# Shaping a nanobody against an MmcQ/YjbR protein

The target is a bacterial DNA-binding protein of the MmcQ/YjbR family, possibly a single domain of it. Its site spans several strands, adjoining loops and helical patches, mixing hydrophobic and charged side chains.

Target sequence: MSFSGATEEVQWEDHLLFKVGGKIFVISALDNTAENMMSMKCDPEIFDELVESEGIVPAPYLAKAKWIAVKKNCRLKPAELKALIKTSYNLVFQKLPKRVKTEIQFPS

Starting nanobody (VHH): QVQLVETGGGLVQPGGSLRLSCTASGFTFSDMFMTWYRQAPGKQRELVAVILDDDGDTNYTDSVRGRFTISRDNTKNMVYLQMNSLKPEDTAVYYCNVLYSNSWGQGTQVTVSS

This is the structural model for those sequences.
């Protein structure tokens, strides 16, 4: 993990959950048979445009919250995927309580 | 050990209301996206509602929108489903779960019949 304060947790053997401050910012499928490889929070301003891209769709059940799902057939370069993940991290991080954000940025 | 326990089901007349409750042990709901699903006899299990950990972000399948309300009480580790204006087609076993999980409890039976 290259993001400050990020942790990972296996949930039910099916998915990895990536969290910052106890809040999920990426849900990753462990099983190669899953249609959606990863889901993450998206910048609301680009959500509608981004989900028109091949291999990117509104995350199942999470579209109202502006989460996207990235499928195996997406055409994103690794750097582009990393940027989307970083955006999700930042969106979740910014909503954390101030004390929690401070502890992540300036650990004792 | 993770466990999910659904309660509150029963027999109700069309137009009636029920409130389902879900409790968990072995993990804390406040960090998780929580769902209600239902499964009618002979049908596949389907999503009913989802609630995120963010400020009341909820979503519903179209057939229940406006009639059902998902809510949570993180201090009690509880998720609820308020079901109003019940119809016979709402008859099913209802399950709560963490979003995208394949680990299911026993569920609670809801029967809507005149």
């Amino acid at each position: 993990m290259s993001f400050s304060g990020a942790t990972e947790e296996v949930q039910w053997e099916d998915h990895l959950l990536f969290k910052v401050g106890g809040k999920i910012f990426v849900i990753s499928a462990l099983d190669n048979t899953a249609e959606n490889m990863m889901s993450m929070k998206c910048d609301p301003e680009i959500f509608d445009e981004l989900v028109e891209s091949e291999g990117i769709v509104p995350a199942p059940y999470l579209a109202k919250a502006k989460w996207i799902a990235v499928k195996k057939n997406c055409r994103l370069k690794p750097a582009e995927l990393k940027a989307l993940i970083k955006t999700s991290y930042n969106l979740v991080f910014q909503k954390l309580p101030k004390r929690v954000k401070t502890e992540i940025q300036f650990p004792s | 050990q993770v466990q999910l326990v659904e309660t509150g089901g029963g027999l109700v007349q069309p137009g009636g209301s029920l409130r389902l409750s879900c409790t968990a042990s072995g993990f804390t709901f406040s960090d998780m996206f929580m769902t209600w699903y239902r499964q009618a006899p002979g049908k596949q299990r389907e999503l009913v509602a989802v609630i995120l950990d963010d400020d009341g972000d909820t979503n519903y399948t179209d057939s229940v929108r406006g009639r059902f309300t998902i809510s949570r009480d993180n201090t009690k580790n509880m998720v609820y489903l308020q079901m109003n204006s019940l119809k016979p087609e709402d008859t099913a076993v209802y399950y709560c779960n963490v979003l995208y999980s394949n680990s299911w409890g026993q569920g609670t039976q809801v029967t809507v019949s005149s």

Residues are numbered sequentially along each chain, not by an antibody scheme. Every structure here, and every gain, loss or tie, is computed rather than measured. Each round makes substitutions in the template, the best design up to that point, and is compared with it.

## Round 1

What does Y100->W do in the binder's CDR3?

Prediction: The variant ranks far worse. Y100 lies against target I27 and P60 and hydrogen-bonds to the P60 backbone. With tryptophan, the complex cannot be modelled reliably, perhaps because the larger ring fits poorly and lacks the hydroxyl.

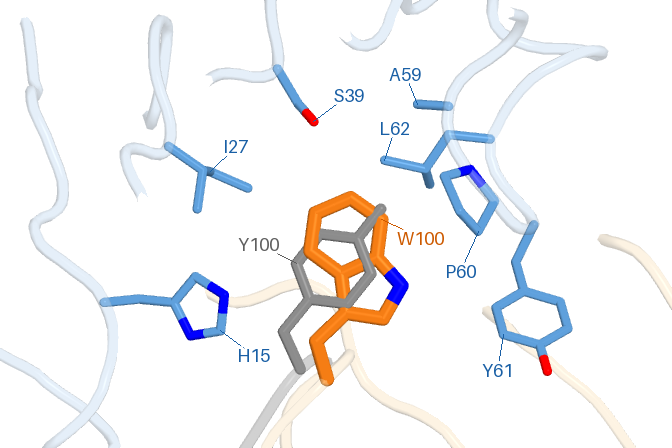
Y100->W near target I27 and P60, with the old side chain gray, the new one orange and target residues blue. These views use one predicted model apiece and draw its polar contacts as dashes; a bond that most other predictions lack is treated as absent in the text.

## Round 2

How does D31->P + M32->F + L99->Y, in CDR1 and CDR3, fare?

Prediction: It is expected to enhance affinity and becomes the template. F32 extends methionine's contact with target L17 to V10 and W12. Y99 keeps target L62, trades Y61 for I27 and P60, and takes over Y100's hydrogen bond to the P60 backbone. P31 only grazes the target, where D31 rested on G22, while binder D53 gains a hydrogen bond to the target's I24 backbone. The aromatic rings plausibly cover hydrophobic surface better, though no substitution can be credited alone.

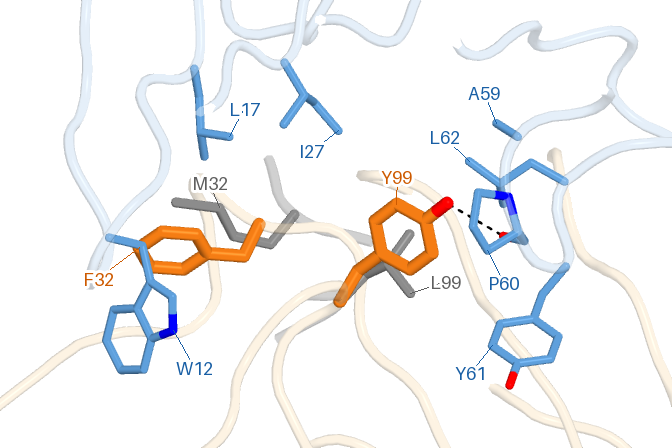
L99->Y and M32->F with target W12, L17, I27, P60 and L62.

## Round 3

What follows from F27->D + S30->W in CDR1 + S101->Y in CDR3?

Prediction: This combination ranks far lower, with no dependable binding mode. In the template, F27 and S101 both touch target W12, S101 hydrogen-bonds to W12 and E13, and S30 makes no lasting contact. Either charge at 27 or bulk at 101 could disturb this corner.

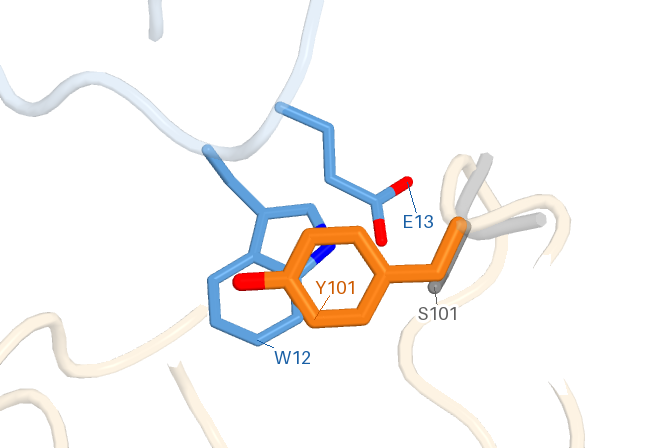
S101->Y laid onto the template's pose, beside target W12 and E13.

## Round 4

How does F27->R + S101->T compare?

Prediction: It is expected to reduce affinity sharply. R27 forms a salt bridge with target E13 in place of phenylalanine's packing on W12. T101 loses serine's hydrogen bonds and merely brushes target D14. The new charge pair apparently cannot repay the losses around W12.

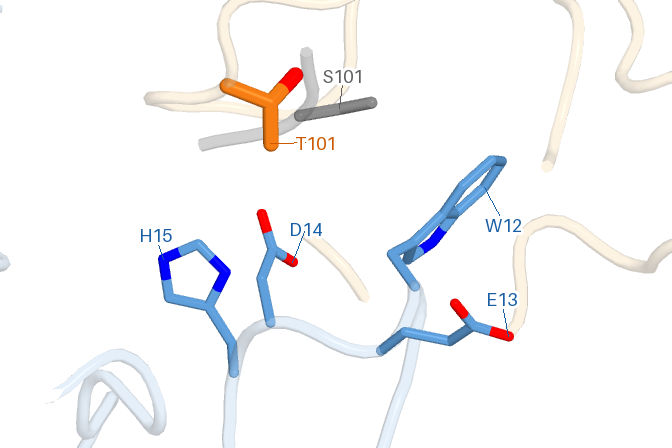
S101->T with target W12, E13 and D14.

## Round 5

What happens with D57->S in CDR2 + Y99->L in CDR3?

Prediction: The pair ranks much worse. S57 loses aspartate's faint contact with target A65. L99 returns to target Y61 and L62, and the hydrogen bond to the P60 backbone passes back to binder Y100. Binder D53 and N59 also lose their bonds to the target backbone, suggesting that CDR2 sits less securely.

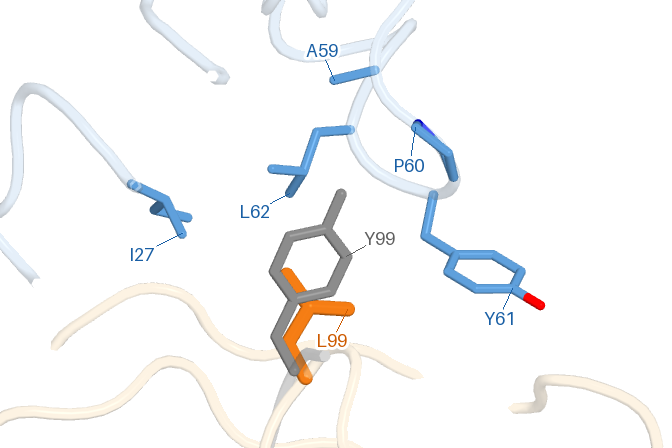
Y99->L with target I27, P60, Y61 and L62.

## Round 6

Does L52->M in CDR2 change the ranking?

Prediction: It ranks about level, so L52 stays. Methionine keeps leucine's contacts with target L62 and W67 and adds A65, while binder S101 loses its hydrogen bond to target W12. Either hydrophobic side chain seems to serve here.

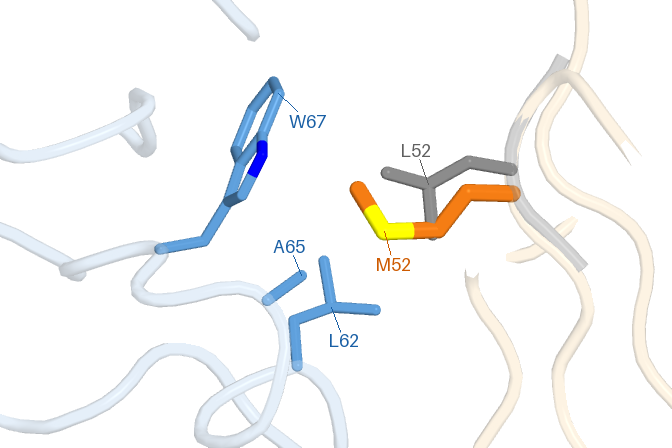
L52->M with target L62, A65 and W67.

## Round 7

Where does F32->Y in CDR1 + T58->E in CDR2 land?

Prediction: It ranks lower. Y32 hydrogen-bonds to target E9 and touches Q11 and L17, but gives up phenylalanine's contacts with V10 and W12. E58, like threonine, hardly reaches target K64. The hydroxyl may draw the ring off its hydrophobic patch.

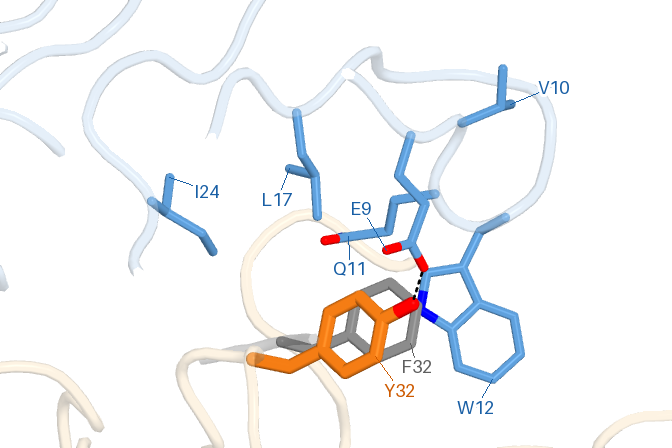
F32->Y with target E9, V10, Q11, W12 and L17.

## Round 8

What is the effect of F33->W in CDR1?

Prediction: A large drop in affinity is expected, and the binder's placement becomes uncertain. F33 nestles among target I24, I27, L62 and W67. This hydrophobic cluster probably has too little room for tryptophan.

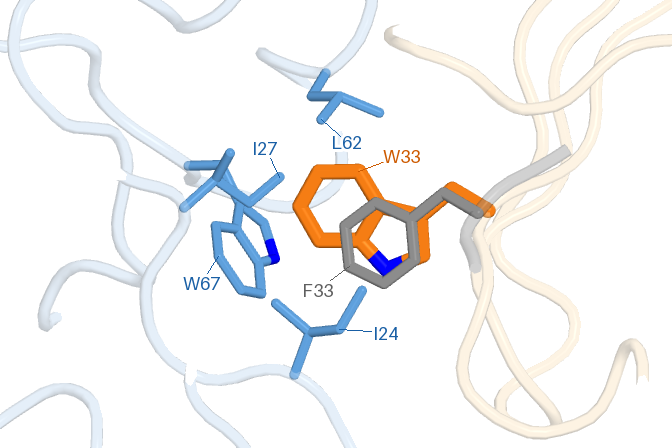
F33->W among target I24, I27, L62 and W67.

## Round 9

How does F27->V fare?

Prediction: Valine ranks worse. It still touches target W12, but binder D53 loses its bond to the target's I24 backbone and binder Y100 leaves target P60. A smaller side chain may brace the binder less well against W12.

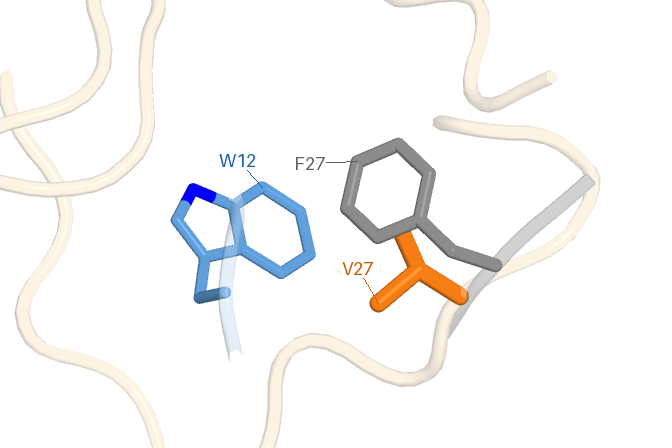
F27->V beside target W12.

## Round 10

What comes of Y100->W + S101->R in CDR3?

Prediction: This is expected to reduce affinity. W100 keeps target I27 and gains W67, but loses H15, P60 and tyrosine's hydrogen bond to S39. R101 touches target W12 without serine's hydrogen bonds. Binder F27 and F33 also shed contacts, so the added bulk may unsettle CDR1.

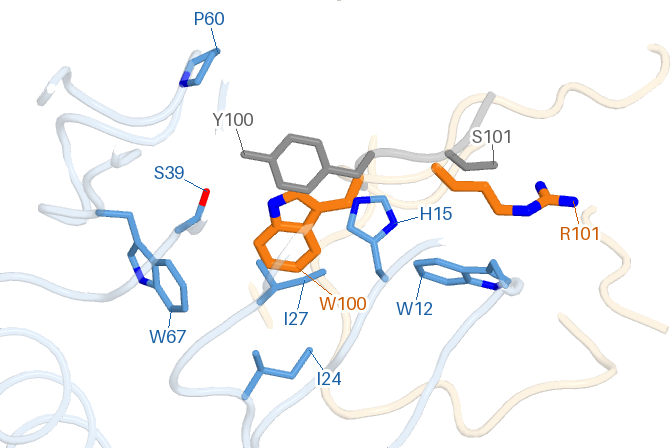
Y100->W and S101->R with target W12, H15, I27, S39 and W67.

## Round 11

How does F27->N + F33->V + Y100->L compare?

Prediction: It ranks far lower, and no trustworthy complex emerges. The substitutions strip aromatic rings from target W12, from the cluster around I24 and W67, and from the surface between H15 and P60. Their separate costs cannot be resolved.

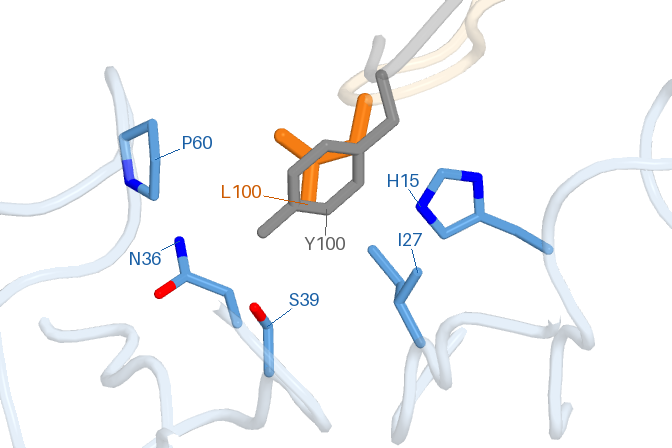
Y100->L with target H15, I27, S39 and P60.

## Round 12

What does D53->Q do in CDR2?

Prediction: Glutamine ranks higher and joins the template. It preserves aspartate's packing on target K23 and hydrogen bond to the I24 backbone, adds packing on I24, and bonds to K23 through its own backbone. The longer, neutral side chain seems to suit this strand better. Elsewhere, binder T58 gains a backbone hydrogen bond to target K64, and binder Y100 exchanges target S39 and P60 for W12 and L17.

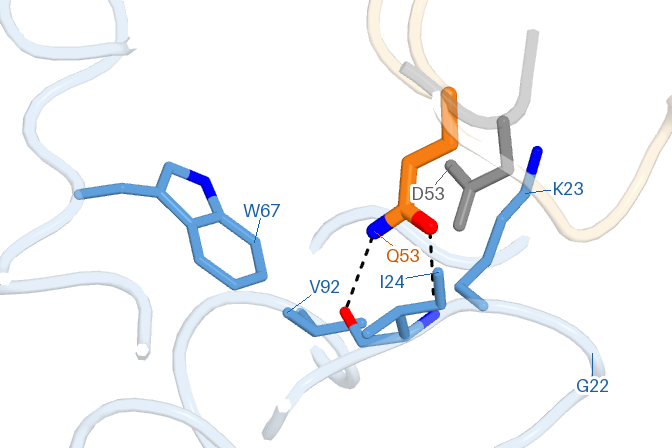
D53->Q with target K23 and I24.

## Round 13

How does D57->S fare by itself?

Prediction: It ranks worse. The light touch on target A65 disappears, and binder R65, in the framework, now lies near the similarly charged target K64. Aspartate may help offset those positive charges, since its direct contact explains little.

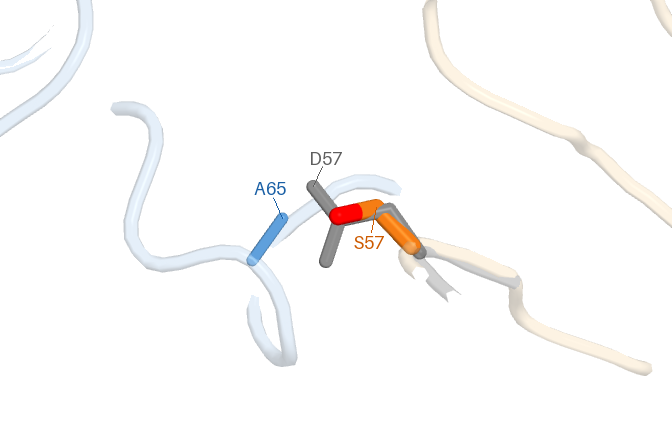
D57->S near target A65.

## Round 14

What follows from F32->L + F33->W + Y99->L?

Prediction: Affinity is expected to fall steeply, with no well-defined docking. The template's F32 covers target W12 and L17, F33 fills the hydrophobic cluster, and Y99 bonds to the P60 backbone. F33->W was similarly disruptive alone in round 8, so this says little about the leucines.

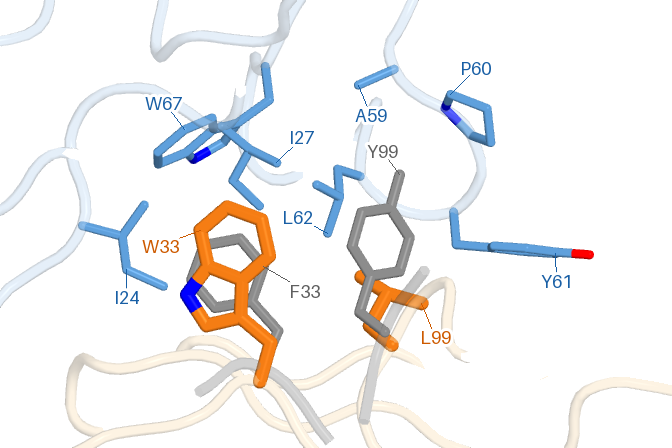
F33->W and Y99->L with target I24, I27, P60, L62 and W67.

## Round 15

Where does Y100->L + N102->R in CDR3 land?

Prediction: The pair ranks better and is carried forward. L100 keeps only target H15, releasing W12, L17 and I27. R102 retains asparagine's backbone hydrogen bond to target E13 and adds a salt bridge with D14, while binder D54 gains one with target K23. Charge pairing may outweigh the lost packing, although neither substitution is tested alone.

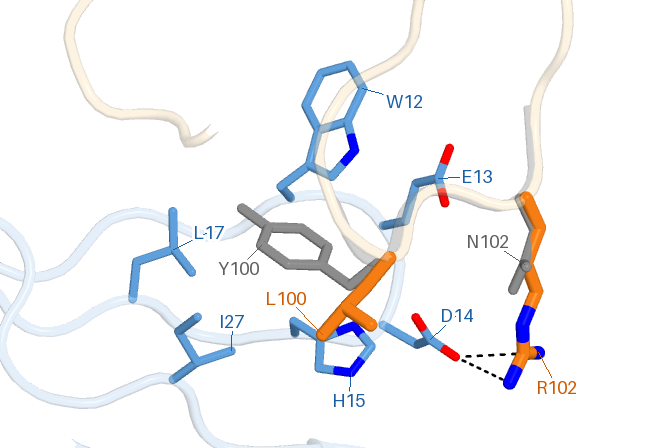
Y100->L and N102->R with target W12, E13, D14 and H15.

## Round 16

What is the effect of S101->T + R102->K?

Prediction: This variant ranks lower. T101 leans on target W12 and E13 without serine's hydrogen bond to E13. K102 keeps the backbone bond to E13 but loses the D14 salt bridge. Both substitutions are chemically conservative, which suggests that this acidic loop demands precise geometry.

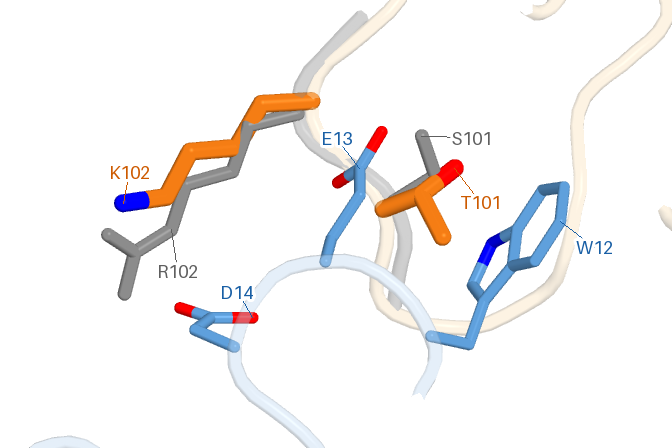
S101->T and R102->K with target W12, E13 and D14.

## Round 17

How does S101->V compare?

Prediction: Valine is expected to reduce affinity. It touches target W12 and E13 but has no hydroxyl to bond with E13. Binder R102 also loses its links to target E13 and D14, so serine probably helps position its neighbor.

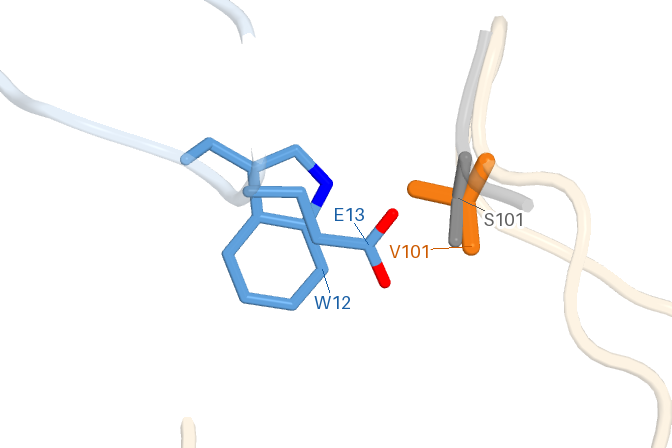
S101->V with target W12 and E13.

## Round 18

What happens with F33->T + Q53->A + R102->D?

Prediction: The design ranks far worse, and its position on the target is unresolved. The substitutions remove the ring from the hydrophobic cluster, trim the side chain along target K23 and I24, and put a negative charge where arginine paired with target D14. Any of these could contribute.

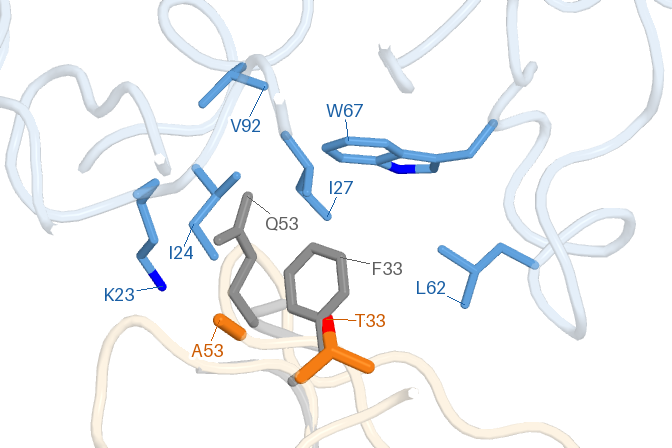
F33->T and Q53->A laid onto the template's pose, with target K23, I24, I27, L62 and W67.

## The final design

The best design comes from round 15 and carries D31->P + M32->F + D53->Q + L99->Y + Y100->L + N102->R. It ranks far higher than the start, and its interface is modelled with confidence.

Final sequence: QVQLVETGGGLVQPGGSLRLSCTASGFTFSPFFMTWYRQAPGKQRELVAVILQDDGDTNYTDSVRGRFTISRDNTKNMVYLQMNSLKPEDTAVYYCNVYLSRSWGQGTQVTVSS

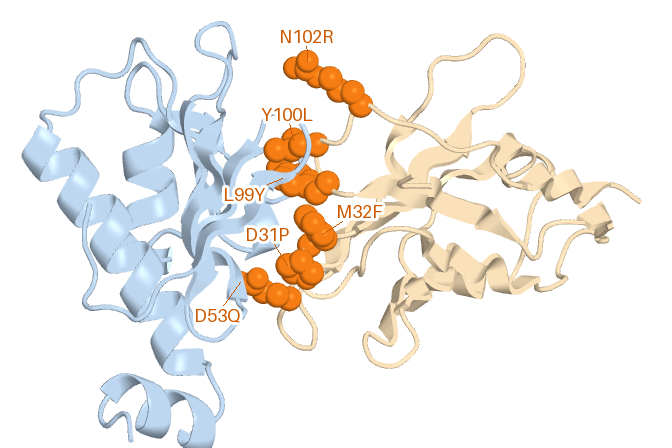
The final complex, with the target pale blue, the binder pale orange and side chains that differ from the start as orange spheres.

## What this target wants from a binder

The predictions favor close-fitting hydrophobic side chains at the core of the interface. Binder F33 fills the cluster of target I24, I27, L62 and W67, flanked by leucine or methionine at 52. Binder F27 and F32 cover target W12, and Y99 combines packing with a hydrogen bond to the target's P60 backbone. Support for F32 and Y99 comes only from combined substitutions.

Around this core, the models favor specific polar partners: binder Q53 along target K23 and I24, a small hydroxyl-bearing S101 beside target E13, and R102, introduced together with L100, opposite target D14. Binder D54 pairs with target K23, and D57 is worth keeping despite its slight contact.

The rankings argue against tryptophan at binder position 33 or 100, valine at 27 or 101, and serine at 57. Every variant replacing F27, F33 or S101 ranks lower, even when it gains a salt bridge.